Tuning a minibinder against MoeZ

A cysteine at the head of a glycine-rich loop marks this site on the putative adenylyltransferase/sulfurtransferase MoeZ from Pirellulaceae. A lysine and an arginine flank the glycines, placing positive charge on either side of a stretch of exposed backbone.

Target sequence: MLTWKTVSYSFIAATLFVVQSQAQDKPTHTKDTLNDVKENVKSGKAVIVDVREPAEWEAGHVAGAIHLPKSQLDDKAKLADLIKKLDKNKIIYTHCKGGGRALTCGELLKKEGYDVRPLKPGYQQLIDSGLEKAK

Starting binder, 73 residues: SSEEIDRVIRRLRAQLERMQQQPTSIEEIDRLLDEVNRALKRRDRSNPAQRKRLSSIKDDLEDLKDLRKYEQQ

The predicted pose of the binder on its target:
Amino acid sequence: MLTWKTVSYSFIAATLFVVQSQAQDKPTHTKDTLNDVKENVKSGKAVIVDVREPAEWEAGHVAGAIHLPKSQLDDKAKLADLIKKLDKNKIIYTHCKGGGRALTCGELLKKEGYDVRPLKPGYQQLIDSGLEKAK
Amino acid sequence: SSEEIDRVIRRLRAQLERMQQQPTSIEEIDRLLDEVNRALKRRDRSNPAQRKRLSSIKDDLEDLKDLRKYEQQ
């Protein structure tokens, strides 16, 4: 009984190794609702990271938020020290005013190993939803 | 004059709002950012309230730039 033909068919699996390493989806804002955000923050499962610049932060920010301005996160020399404020066991909700900076900073922090869920809503929408202003 | 700076701010805001409602190139956004940054550097030409409005336009342009960057990938 000649069986040499059946040995060669196991090589077909090798072509699958090349298929799916380069597909990259666009960054998107989280589907978590504002109620999900509030519950996760209230329970201690999540923290809000405000990536707005200092003038925006000083004009008003969410109570308990961590301030990591995009301009500082973009500085590779500062990044390692800045992220020491973050806890890898928590959900990170990045937010800004219009949602764009939240995406960019979110991608940067995801590369550092954090569970980041970028928010589309800005500061005023977060306050209007019931998150507290800092004093 | 203060009136002249207010007209510039209103024009910049109107341009930003138009850009938010339609496809806009990164180059167009950067040109407007350059104009806002130049206005902010000339602190002797504007009062604090005008500078806050310019800073708000800058922040909105930075957000728009990042949004358009990801939409155009």
């Amino acid at each position: 009984m000649l069986t040499w033909k059946t040995v060669s068919y196991s090589f077909i699996a090798a072509t699958l190794f090349v298929v799916q390493s380069q597909a990259q989806d666009k960054p998107t804002h989280t589907k978590d609702t504002l109620n999900d955000v509030k519950e996760n923050v209230k329970s201690g499962k999540a923290v809000i990271v405000d990536v707005r610049e200092p003038a925006e932060w000083e004009a008003g920010h969410v109570a308990g938020a961590i301030h990591l301005p995009k301009s500082q996160l973009d500085d590779k020399a500062k990044l390692a020290d800045l992220i020491k404020k973050l806890d890898k066991n928590k959900i990170i909700y990045t937010h800004c005013k219009g949602g764009g900076r939240a995406l960019t900073c979110g991608e940067l922090l995801k590369k550092e190993g954090y569970d980041v869920r970028p928010l589309k809503p800005g500061y005023q929408q977060l306050i209007d939803s019931g998150l507290e202003k800092a004093k | 004059s203060s009136e002249e700076i207010d007209r510039v701010i209103r024009r910049l805001r109107a341009q930003l709002e138009r850009m938010q409602q339609q496809p806009t190139s990164i180059e167009e956004i950067d040109r407007l950012l350059d104009e806002v940054n130049r206005a902010l550097k000339r602190r002797d030409r504007s009062n604090p309230a005008q500078r806050k409005r310019l800073s708000s336009i800058k922040d909105d342009l930075e957000d728009l730039k990042d949004l358009r960057k990801y939409e155009q990938q």

The binder lays its third helix across the site. Its D59 sits near target E56, D60 pairs with target K97, and D63 meets target G98 and R101. Farther along, its D66, L67 and Y70 cover a patch formed by target P27, G100, L103 and T104. Every structure here is modelled, and every statement about binding comes from a computed score rather than a measurement.

Mutations are always in the binder. Each mutant is compared with the parent sequence, meaning the best design up to that point.

1. With E71A, computed binding goes up. The glutamate only grazes target K26, and the alanine has no lasting target contact, so contacts do not explain the gain. Alanine's preference for helices may contribute. A71 joins the parent sequence.

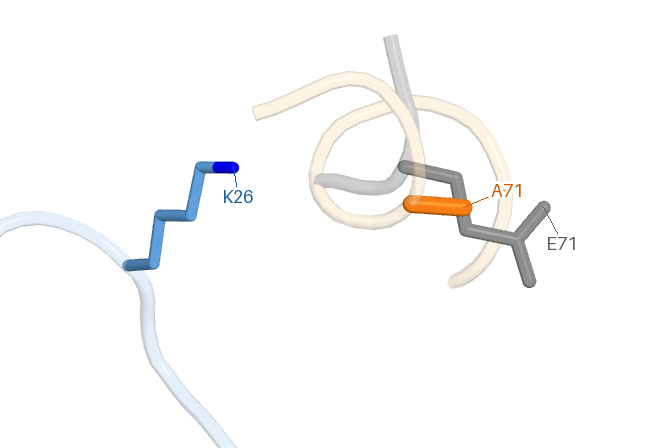
E71A beside target K26, with the old side chain gray, the new one orange and the target residue blue. Dashes in these pictures mark polar contacts in a single prediction; a bond that most other predictions lack is treated as absent in the text.

2. Y70Q makes predicted binding far weaker. The tyrosine rests against target P27, L103 and T104 and hydrogen-bonds to T104, whereas the glutamine mutant cannot be placed reliably. Glutamine can also form hydrogen bonds, so the likelier loss is nonpolar surface to cover the proline and leucine.

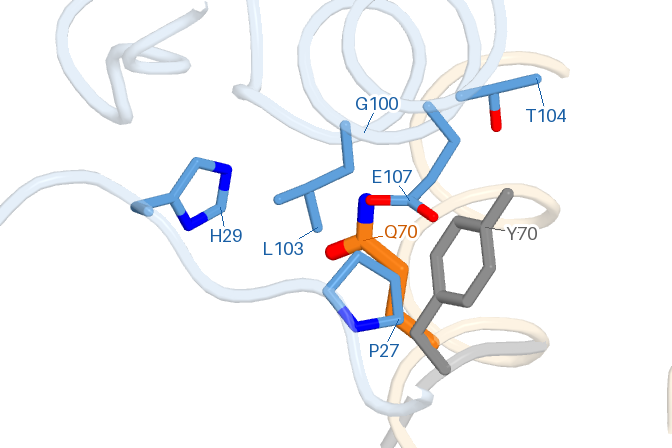
Y70Q overlaid on the parent pose, among target residues including P27, L103 and T104.

3. D60S+Q73E is inferior by the score. Binder D60 forms a salt bridge with target K97, which serine hardly reaches. At the binder's tip, E73 gives up the faint contact of Q73 with target K26, while binder D63 gains a hydrogen bond to the K97 backbone. The lost salt bridge is a plausible cause, but the two mutations are not separated here.

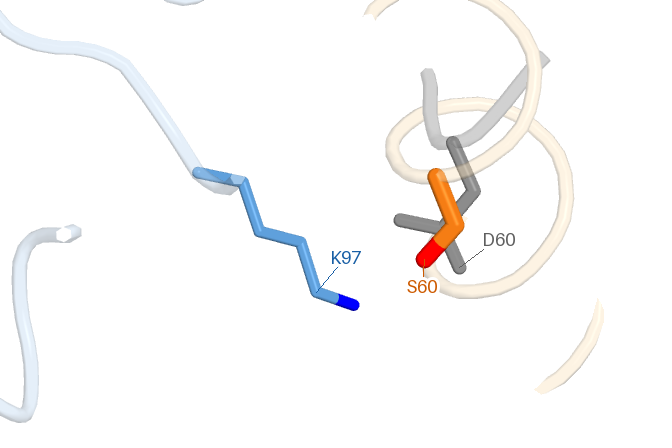
D60S next to target K97.

4. D63S sends computed binding sharply down. The aspartate hydrogen-bonds to the backbone of target G98, G100 and R101 and forms a salt bridge with the R101 side chain. With serine, the model finds no dependable arrangement. Backbone NH groups beside an arginine make a natural home for an anion, and a short, neutral hydroxyl probably cannot substitute.

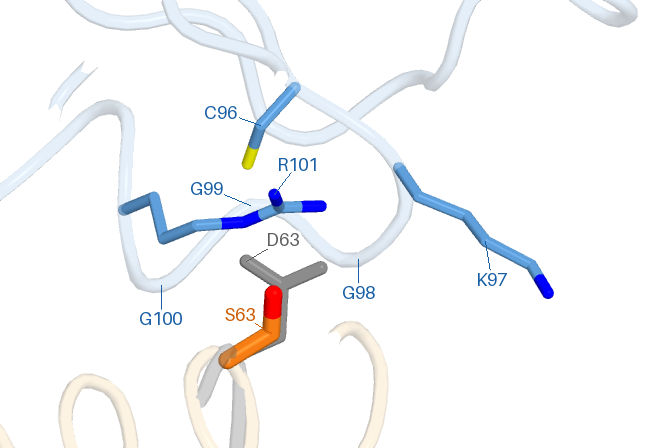
D63S superimposed on the parent pose, with target C96 through R101.

5. The D59M mutant is expected to be a weaker binder. D59 has mixed surroundings, lying against the like-charged target E56 while forming a salt bridge with target R101. Methionine removes both charge interactions and leaves the binder's placement uncertain. Its longer side chain may fit poorly in this polar spot.

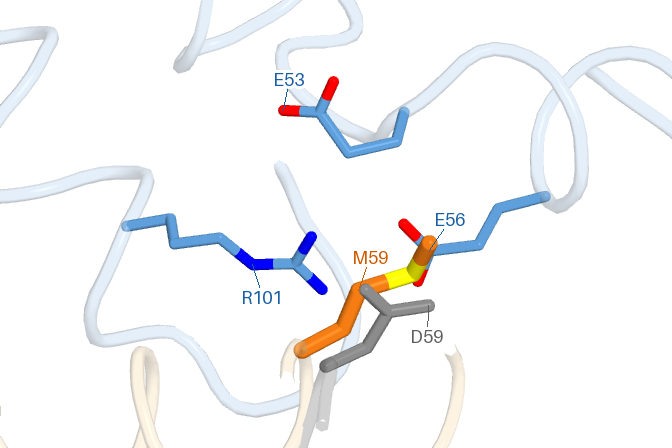
D59M with target E53, E56 and R101.

6. E62P is far inferior by the score. The glutamate leans on target R101, and the proline mutant has no trustworthy bound pose. Proline lacks the backbone NH that a helix needs, so it probably distorts the helix right beside binder D63.

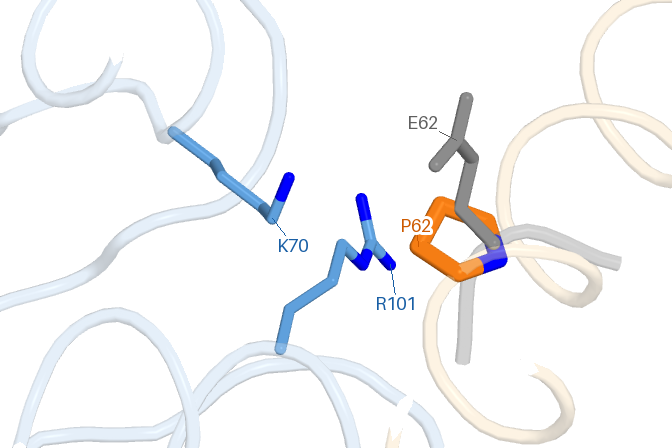
E62P laid over the parent pose, near target K70 and R101.

7. Predicted binding is stronger with D59G. The aspartate's salt bridge to target R101 disappears, along with its close approach to target E56, and the glycine backbone hydrogen-bonds to R101 instead. Set beside D59M, this suggests that shedding the charge pays when no bulk takes its place. G59 is carried forward with A71.

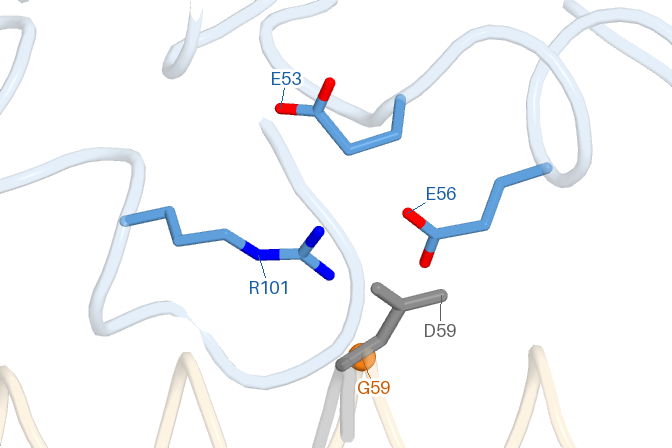
D59G with target E53, E56 and R101.

8. Y70G lowers computed binding. The ring's contacts with target P27, L103 and T104 vanish, including the hydrogen bond, and glycine merely brushes target K26. Binder D63 picks up contact with target C96, apparently too little to make up for the uncovered patch.

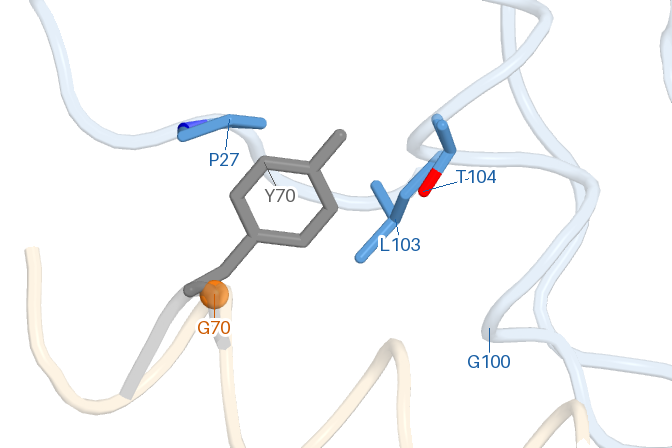
Y70G facing target P27, G100, L103 and T104.

9. E62Q is superior by the score. In this parent, E62 lies against target R101 and forms a salt bridge with it. Glutamine stays against R101 with a neutral hydrogen bond, and binder D63 gains contact with target C96. A salt bridge is thus not always the preferred option, perhaps here because the acidic target E53 is also nearby. Q62 enters the parent sequence.

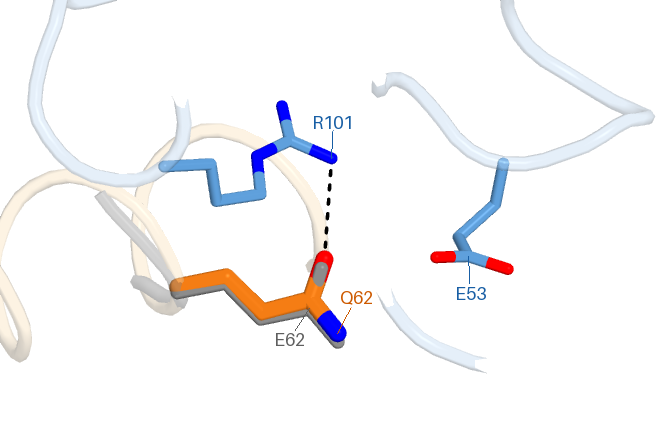
E62Q alongside target E53 and R101.

10. With S56P, predicted binding is weaker. The serine touches target K97 only lightly, and proline makes no persistent contact. The effect spreads to binder D63, which loses its contact with target C96 and its hydrogen bond to the K97 backbone. Proline may shift the helix enough to loosen that fit.

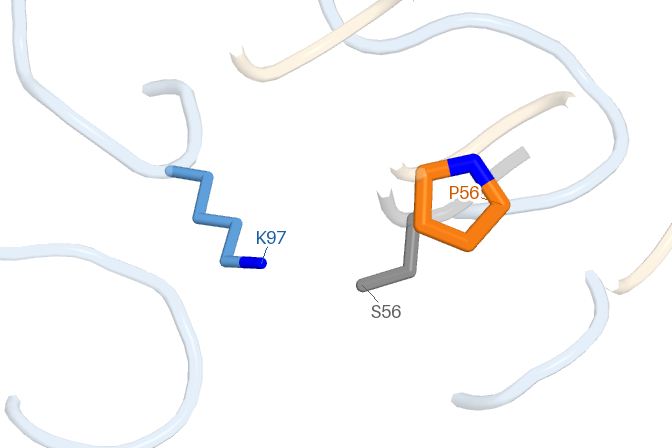
S56P near target K97.

11. Q72E leaves computed binding essentially unchanged. Neither side chain keeps any contact with the target, which is consistent with charge mattering little at this position. The parent sequence retains Q72.

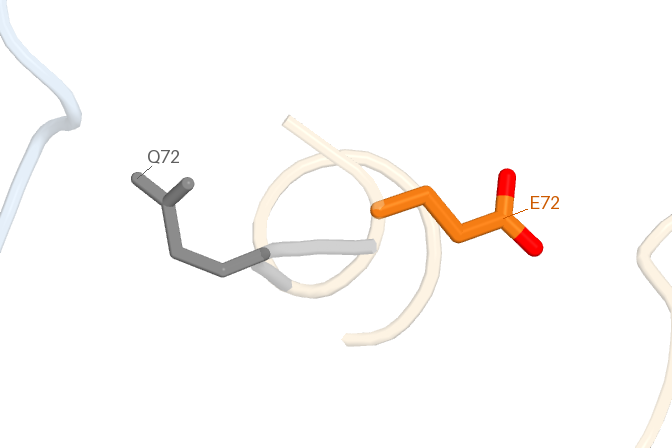
Q72E with the old binder overlaid on the new pose and no target residue close enough to draw.

12. L67F is expected to give a weaker binder. Leucine sits on target G100, while phenylalanine also reaches target H29, G98, G99, L103 and K120. Binder D66 gains contact with target R101, but binder D63 loses target C96, and binder K69 comes close to the like-charged target K70. The larger ring seems to buy its extra contacts by disturbing the way the helix sits.

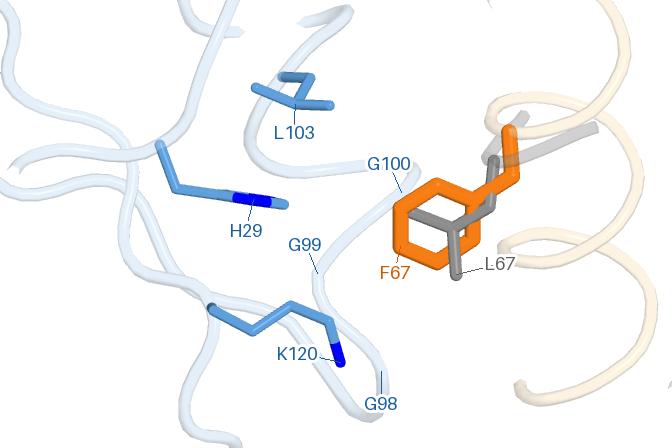
L67F among target H29, G98, G99, G100, L103 and K120.

13. Computed binding goes up with Q62M+Y70I. Methionine loses glutamine's hydrogen bond to target R101 but lies against both R101 and target E53. Isoleucine covers target P27, L103 and T104 without tyrosine's hydrogen bond. Binder D66 also gains a salt bridge to target K70 and close contact with T104. Nonpolar side chains appear to suit both places, though neither mutation can be credited alone. Both pass into the parent sequence.

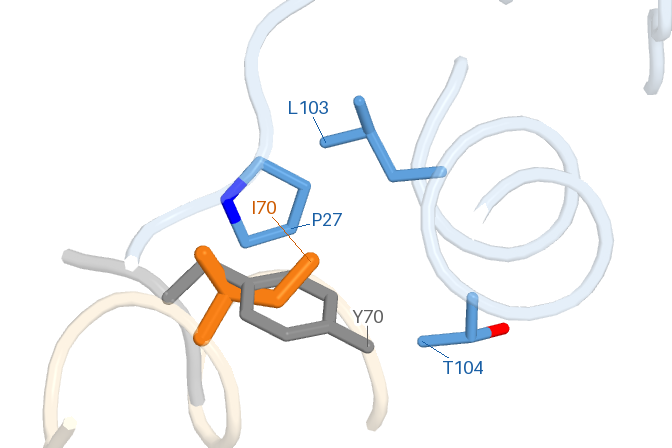
Y70I against target P27, L103 and T104.

14. M62R weakens predicted binding. Arginine keeps methionine's contacts with target E53 and R101 and adds a salt bridge to E53, but it also brings a positive charge next to R101. Together with E62Q, this suggests that a neutral side chain is the better choice between oppositely charged neighbours.

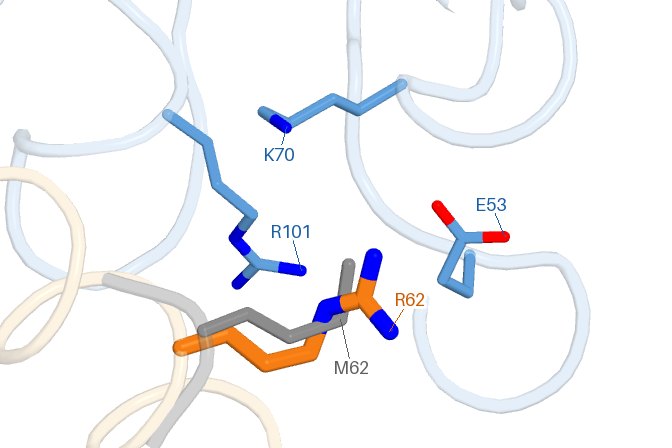
M62R with target E53, K70 and R101.

15. D63Q is expected to be a much weaker binder. By now the aspartate nestles against target C96, hydrogen-bonds to the backbone of K97, G98, G100 and R101, and keeps its salt bridge with R101. The glutamine mutant has no reliable placement. Polarity alone seems insufficient when the side chain is longer and uncharged.

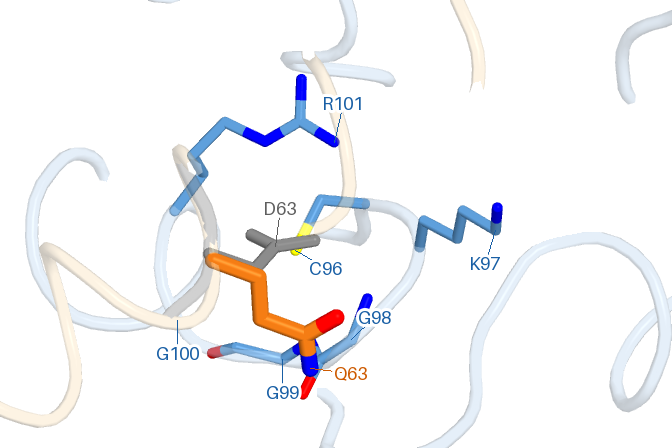
D63Q overlaid on the parent pose, with target C96 through R101.

16. For D63M, computed binding falls steeply, and the model again cannot settle on a complex. Methionine can reproduce neither the aspartate's hydrogen-bond network with the target loop nor its salt bridge to target R101. Small polar, larger polar and nonpolar replacements all fare badly, pointing to a need for the short carboxylate.

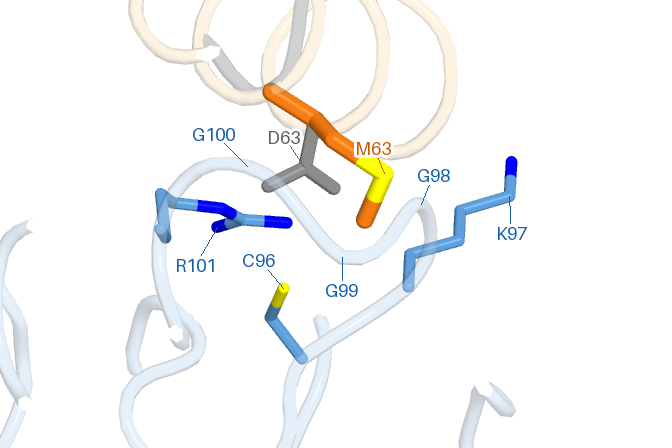
D63M superimposed on the parent pose, with target C96 through R101.

17. D60Y is inferior by the score. Tyrosine still lies against target K97 but loses the salt bridge. Elsewhere, binder R13 is no longer close to the like-charged K97, and binder Q73 loses a backbone hydrogen bond with target K26. As with D60S+Q73E, the result fits a preference for an acid opposite K97.

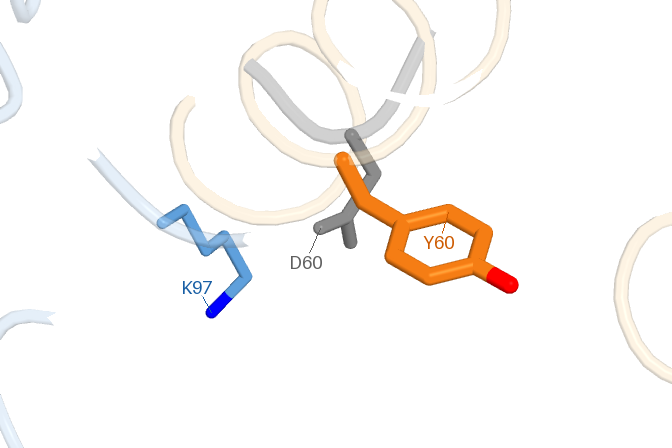
D60Y next to target K97.

The best design overall is mutant 13, which is D59G+E62M+Y70I+E71A relative to the start. Its predicted binding is far stronger than that of the starting binder, and its interface is modelled with confidence.

Final sequence: SSEEIDRVIRRLRAQLERMQQQPTSIEEIDRLLDEVNRALKRRDRSNPAQRKRLSSIKGDLMDLKDLRKIAQQ

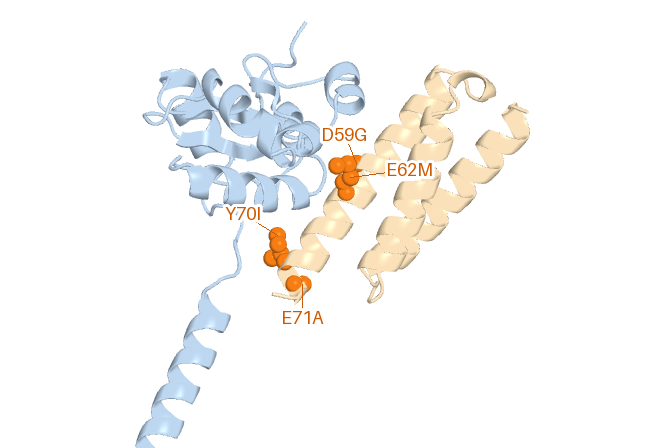
The final complex, with the target pale blue, the binder pale orange and the side chains that differ from the start as orange spheres.

The predictions favor a helix that, above all, delivers an aspartate from position 63 into the target's C96 to R101 segment. Acids on either side support it in the model: binder D60 pairs with target K97, and binder D66, never itself mutated, meets target K70 and T104. Near target E53, E56 and R101, the favored choices are glycine at binder position 59 and a neutral side chain, methionine or glutamine, at 62. Binder position 70 does best with a substantial hydrophobic group over target P27 and L103, while leucine is preferred to phenylalanine at 67 and alanine to glutamate at 71. The predictions argue against replacing D63, removing the charge at 60, putting a charge at 62, making 70 tiny or strongly polar, and introducing proline into the contact helix.